A cysteine, set just past a proline and a lysine, marks a loop near the C-terminal end of our target, the bacterial large ribosomal subunit protein uL24.

The target sequence: MPKAKKKTIEPVRIRLKKNDMIEVISGKEKGKTGKILKVVREKNQVVVEKVNMIKRHTRPSPTTGQGGIVEKEAPLHISKVMLICPKCAEASPFRLTQTAEGKKARVCRHCKELIDG

The starting binder, a 125-residue nanobody: QVQLVESGGGLVQAGGSLRLSCAASGFMNHNYYMAWFRRAPGKEREFVAAINWLIGKTYYADSVKGRFTISRDHAKNTVSLQMNSLRPEDTAVYYCAAGRPNGRLYGKEEGYDYWGQGTRVTVSA

Numbering runs sequentially along each chain and follows no antibody scheme. Every structure and binding outcome here is a computer prediction, with nothing measured at the bench. Each candidate is made from the current lead and judged against it.

Problem: Will the target be bound less tightly after Leu54Val, in CDR2?

Solution: No, more tightly, by prediction, and this becomes the current lead. The start has no dependable binding pose, whereas Val54 settles against the target's strand residues Met21 and Thr33. A shorter, branched side chain plausibly fits this surface better.

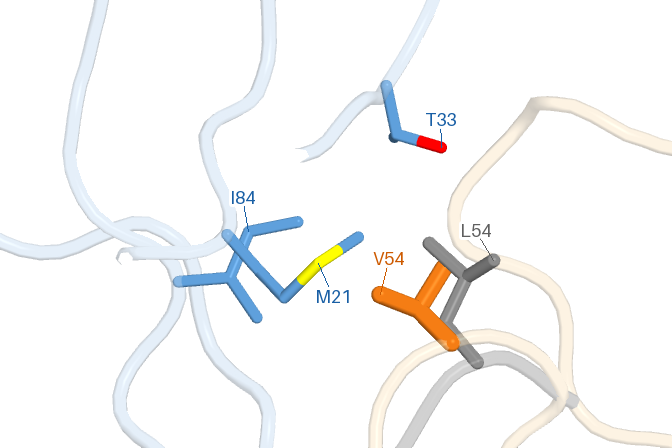
Leu54Val beside target Met21, Thr33 and Ile84, with the old side chain gray, the new one orange and target residues blue. In every panel, a dashed line is a polar contact in that particular model; a bond that most other predictions lack is treated as absent in the text.

Problem: Before Lys57Asp, in CDR2, goes on the order sheet, does it hurt binding?

Solution: Yes, predicted binding suffers badly, so Lys57 stays. The lysine hydrogen-bonds to the backbone of target Lys87; with aspartate, the binder cannot be placed reliably. Aspartate is shorter, oppositely charged and unable to donate that bond, any of which may matter.

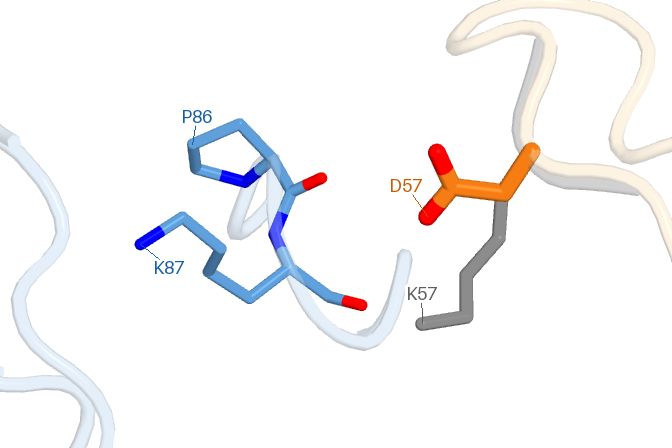
Lys57Asp overlaid on the earlier pose, near target Pro86 and Lys87.

Problem: After Ile55Tyr/Gly103Leu, in CDR2 and CDR3, does the nanobody bind more or less avidly?

Solution: More avidly, the prediction says, and both swaps carry forward. Tyr55 keeps isoleucine's contacts with target Met21, Ile84, Pro86 and Ala89, adds Cys85, and hydrogen-bonds to the Ile84 backbone. Leu103 retains glycine's backbone bond to target Glu90. The visible gains are tyrosine's, but neither swap is tested alone.

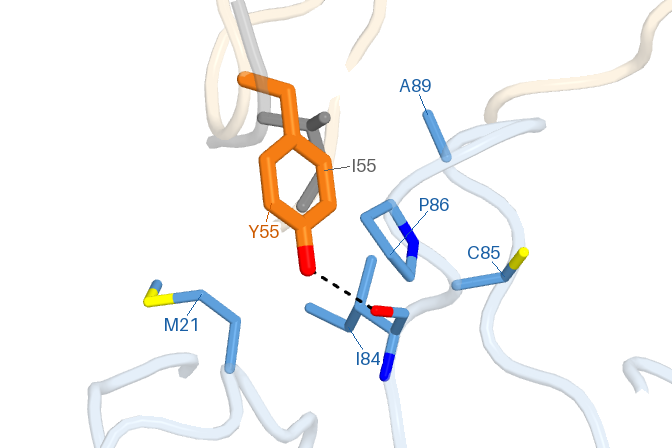
Ile55Tyr among target Met21, Ile84, Cys85, Pro86 and Ala89.

Problem: Would you keep or drop the CDR1 candidate Asn29Tyr/His30Arg?

Solution: Drop it; computed binding falls steeply. In the current lead, Asn29 hydrogen-bonds through its backbone to target Thr33, and His30 rests on target Gly31 and Lys32. The candidate has no credible pose, and we cannot divide the blame.

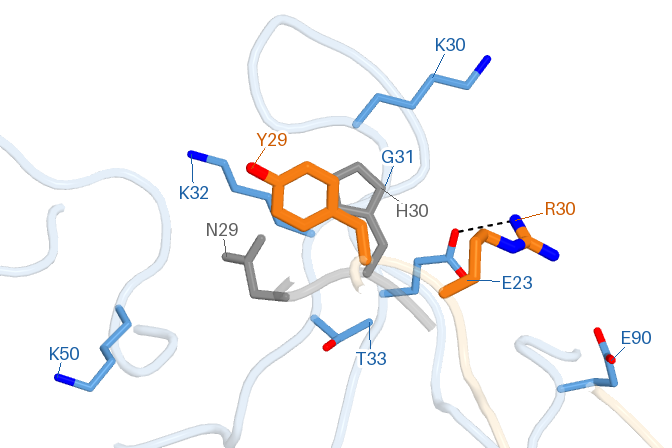
Asn29Tyr/His30Arg near target Gly31, Lys32, Thr33 and Lys50.

Problem: Does Asn29Tyr/Arg100Tyr, in CDR1 and CDR3, bring stronger binding than the current lead's?

Solution: No, modelled binding weakens, and neither swap stays. Tyr29 gives up the bonds to target Thr33 and only grazes Gly31. Arg100's salt bridge to target Glu23 becomes a faint touch, since tyrosine has no positive charge. Binder Lys57 also loses its hydrogen bond.

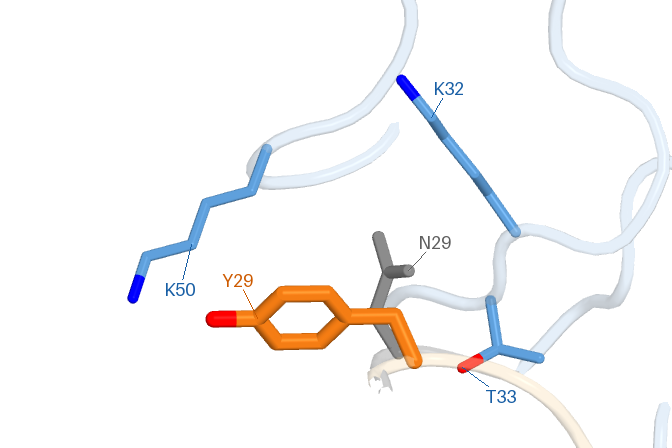
Asn29Tyr beside target Lys32, Thr33 and Lys50.

Problem: Will the target be held less tightly after Tyr33Asp, in CDR1?

Solution: No, a tighter hold is predicted, and Asp33 joins the current lead. Tyrosine only brushes target Cys88 and Ala89, and aspartate makes no lasting contact, so the contacts do not explain this gain.

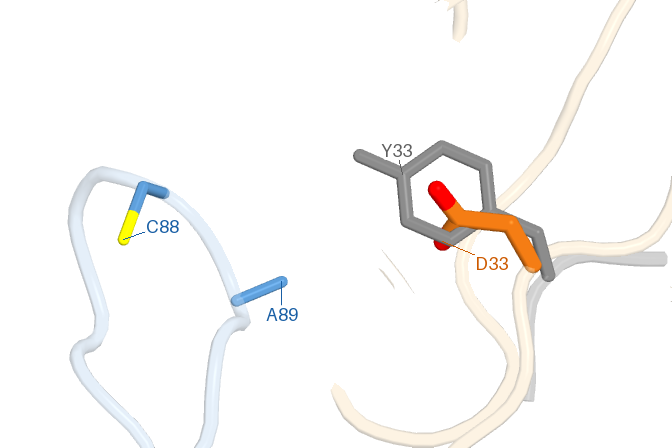
Tyr33Asp near target Cys88 and Ala89.

Problem: Before we order Asn31Leu/Val54Leu, in CDR1 and CDR2, tell me: does it hurt?

Solution: Yes, expected binding suffers greatly, and we pass. No convincing pose remains. Asn31 lies against target Ile84 and hydrogen-bonds to the Ala89 backbone, which a leucine side chain cannot do. Val54, nestled against target Met21, Thr33 and Ile84, reverts to the residue it earlier outperformed. Both swaps may contribute.

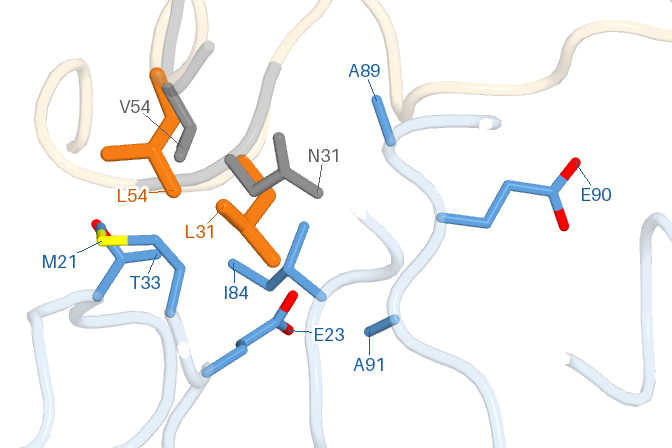
Asn31Leu/Val54Leu overlaid on the earlier pose, near target Met21, Thr33, Ile84 and Ala89.

Problem: With Asn29Leu alone, is binding more or less avid?

Solution: Far less avid, by prediction, so we discard it. Asn29 leans on target Lys32 and bonds to Thr33, while leucine leaves the pose uncertain. Those bonds use the binder's backbone, so the side chain may influence how CDR1 sits.

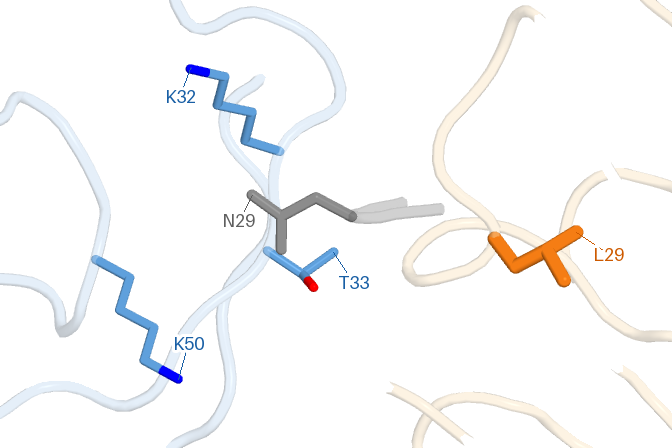
Asn29Leu overlaid on the earlier pose, near target Lys32, Thr33 and Lys50.

Problem: Would you keep or drop Asn29Trp/Asn52Trp, in CDR1 and CDR2?

Solution: Keep it; predicted binding improves, making this the current lead. Trp29 retains a backbone bond to target Thr33 and trades Lys32 for Lys50. Where Asn52 meets only target Ala89, the broad Trp52 ring covers Lys87, Cys88 and Ala89. Elsewhere, binder Leu103 gains packing against target Glu90 and His110, and binder Tyr106 bonds to the Cys88 backbone, though Tyr55 leaves Ala89. The credit belongs to the pair.

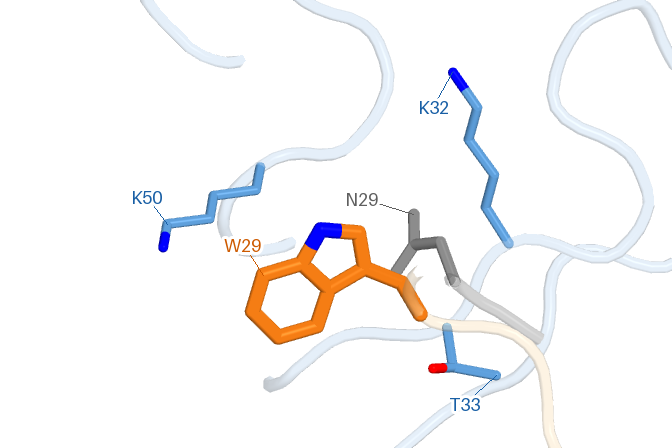
Asn29Trp beside target Lys32, Thr33 and Lys50.

Problem: Does the CDR3 pair Asn102Gly/Tyr106His strengthen binding?

Solution: No, computed binding weakens sharply, and the current lead stands. No trustworthy pose emerges. Asn102 hardly reaches target Glu90, but Tyr106 bonds to the backbone of target Cys88. Histidine may be too short for that bond, and glycine may loosen the loop.

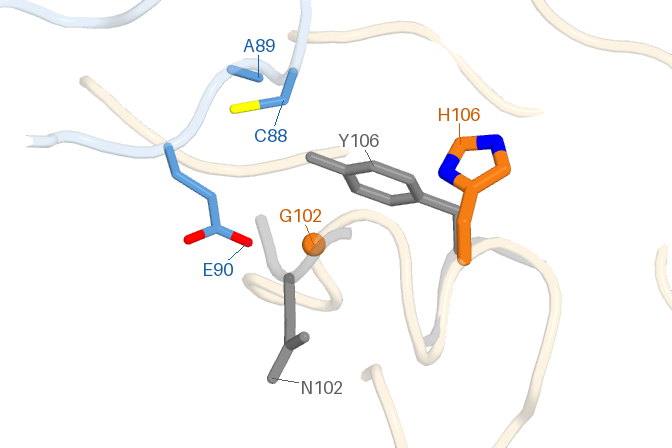
Asn102Gly/Tyr106His overlaid on the earlier pose, near target Cys88, Ala89 and Glu90.

Problem: Will the target be bound less tightly after His30Gly/Trp52Asn, in CDR1 and CDR2?

Solution: Yes, less tightly as modelled, so neither is kept. Gly30 merely skims target Gly31 and Thr33, where histidine rests on Gly31 and Lys32. Asn52 keeps target Ala89 but loses Lys87 and Cys88. The recent gains at binder Leu103 and Tyr106 vanish, though Tyr55 regains Ala89.

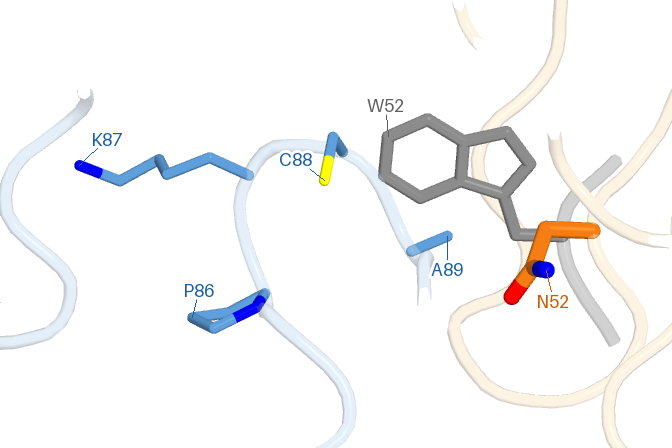
Trp52Asn beside target Pro86, Lys87, Cys88 and Ala89.

Problem: Before Pro101Val, in CDR3, goes on order, does it harm binding?

Solution: Yes, severely, by prediction, so proline stays. Pro101 presses against target Ala89, and valine yields no reliable pose. Since both are nonpolar, proline's restraint on the backbone may be what counts.

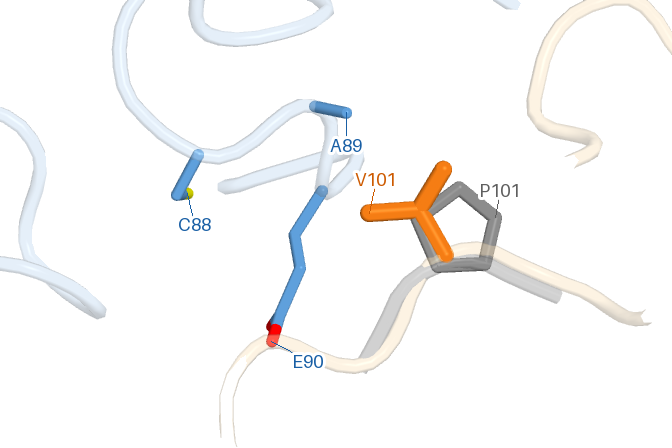
Pro101Val overlaid on the earlier pose, near target Cys88, Ala89 and Glu90.

Problem: After His30Gly alone, does the nanobody bind more or less avidly?

Solution: Less avidly, the prediction suggests, and His30 remains. Packing against target Gly31 and Lys32 again gives way to glancing contacts. Binder Leu103 loses its packing against target Glu90 and His110 even with Trp52 present, so His30 may help position the whole binder.

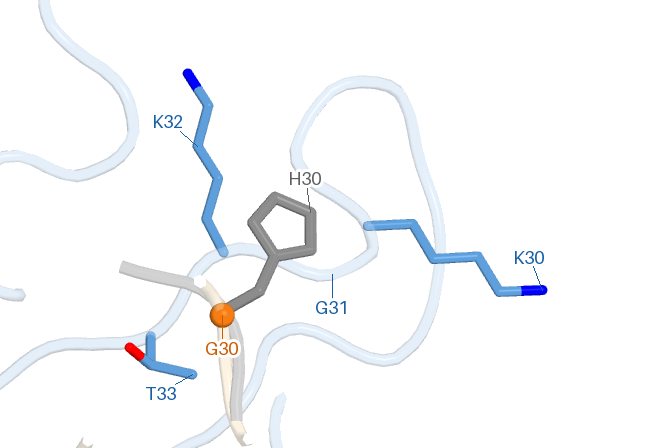
His30Gly beside target Lys30, Gly31, Lys32 and Thr33.

Problem: Would you keep or drop Trp52Phe?

Solution: Drop it; expected binding is far poorer. Tryptophan spans target Lys87 to Ala89, whereas phenylalanine gives no settled pose. Size alone cannot explain this, since candidates with the smaller asparagine do dock.

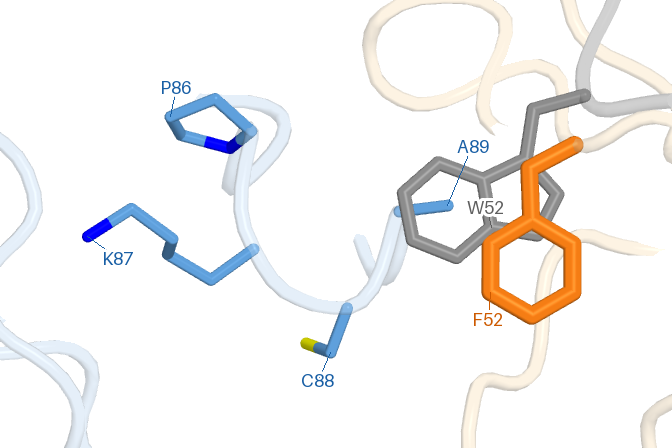
Trp52Phe overlaid on the earlier pose, near target Lys87, Cys88 and Ala89.

Problem: Does Asn31Leu by itself give stronger binding than the current lead's?

Solution: No, predicted binding is much weaker, and Asn31 stays. The pose becomes doubtful even with Val54 intact. Leucine could plausibly still touch target Ile84, so the lost hydrogen bond to the Ala89 backbone is a likely cause.

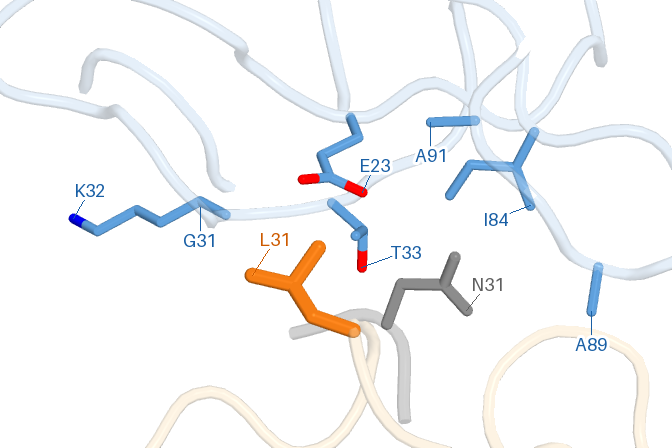
Asn31Leu overlaid on the earlier pose, near target Glu23, Ile84 and Ala89.

Problem: Will the hold on the target be looser after His30Lys/Trp52Glu?

Solution: Yes, far looser as computed, and we set it aside. Flexible, charged chains replace the rings lying on target Gly31 and Lys32 and on Lys87 to Ala89, and no clear pose survives. Either swap could be responsible.

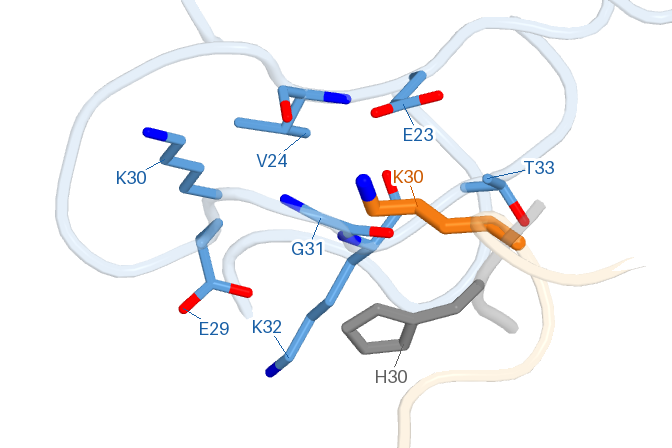
His30Lys overlaid on the earlier pose, near target Glu23, Gly31 and Lys32.

Problem: Before I order Tyr55Phe, in CDR2, tell me: does it hurt binding?

Solution: Yes, predicted binding suffers heavily, so tyrosine stays. Tyr55 contacts target Met21, Ile84, Cys85 and Pro86, yet removing just its hydroxyl leaves no dependable pose. That points to its hydrogen bond with the Ile84 backbone.

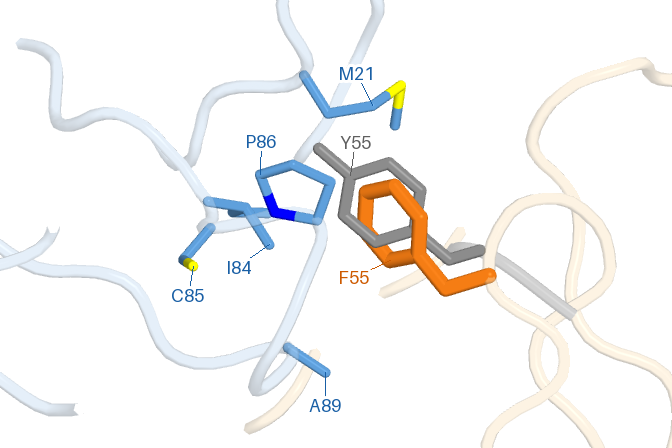
Tyr55Phe among target Met21, Ile84, Cys85 and Pro86.

The best design overall carries Asn29Trp/Tyr33Asp/Asn52Trp/Leu54Val/Ile55Tyr/Gly103Leu. It has a confidently modelled interface and is predicted to bind far better than the start.

Its sequence: QVQLVESGGGLVQAGGSLRLSCAASGFMWHNYDMAWFRRAPGKEREFVAAIWWVYGKTYYADSVKGRFTISRDHAKNTVSLQMNSLRPEDTAVYYCAAGRPNLRLYGKEEGYDYWGQGTRVTVSA

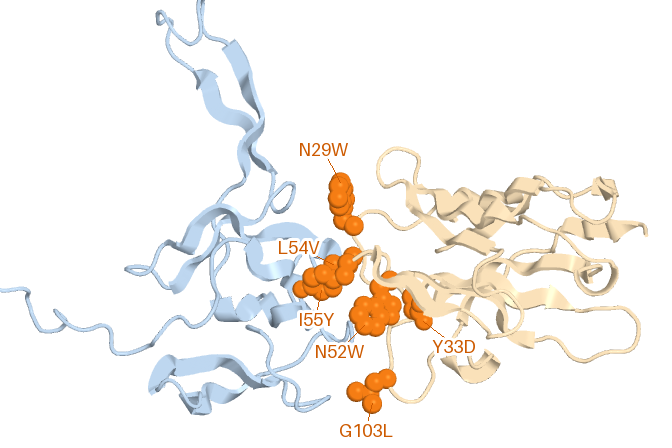
The whole final complex, with the target pale blue, the binder pale orange and side chains that differ from the start as orange spheres.

What, then, does this target want? Against its strand residues Met21, Thr33 and Ile84, the predictions favor a compact valine at binder position 54, with tyrosine beside it at 55. They favor side chains that hydrogen-bond to the target's backbone: Tyr55 to Ile84, Asn31 to Ala89 and, less cleanly tested, Tyr106 to Cys88.

Along the target's Lys87 to Glu90 loop, they favor the binder's broad Trp52 and rigid Pro101, accompanied by Leu103, which also reaches target His110 and Cys111. Elsewhere, binder His30 covers target Gly31 and Lys32, the positive Arg100 pairs with target Glu23, and Trp29 meets target Thr33 and Lys50, although the last two are tested only in paired swaps. Aspartate is preferred to tyrosine at binder position 33, for no evident reason.

The predictions argue against leucine at 29, 31 or 54, glycine at 30, aspartate at 57 and valine at 101, and both candidates with tyrosine at 29 fare poorly. They also caution against swaps that merely look conservative: phenylalanine stands in for neither Trp52 nor Tyr55.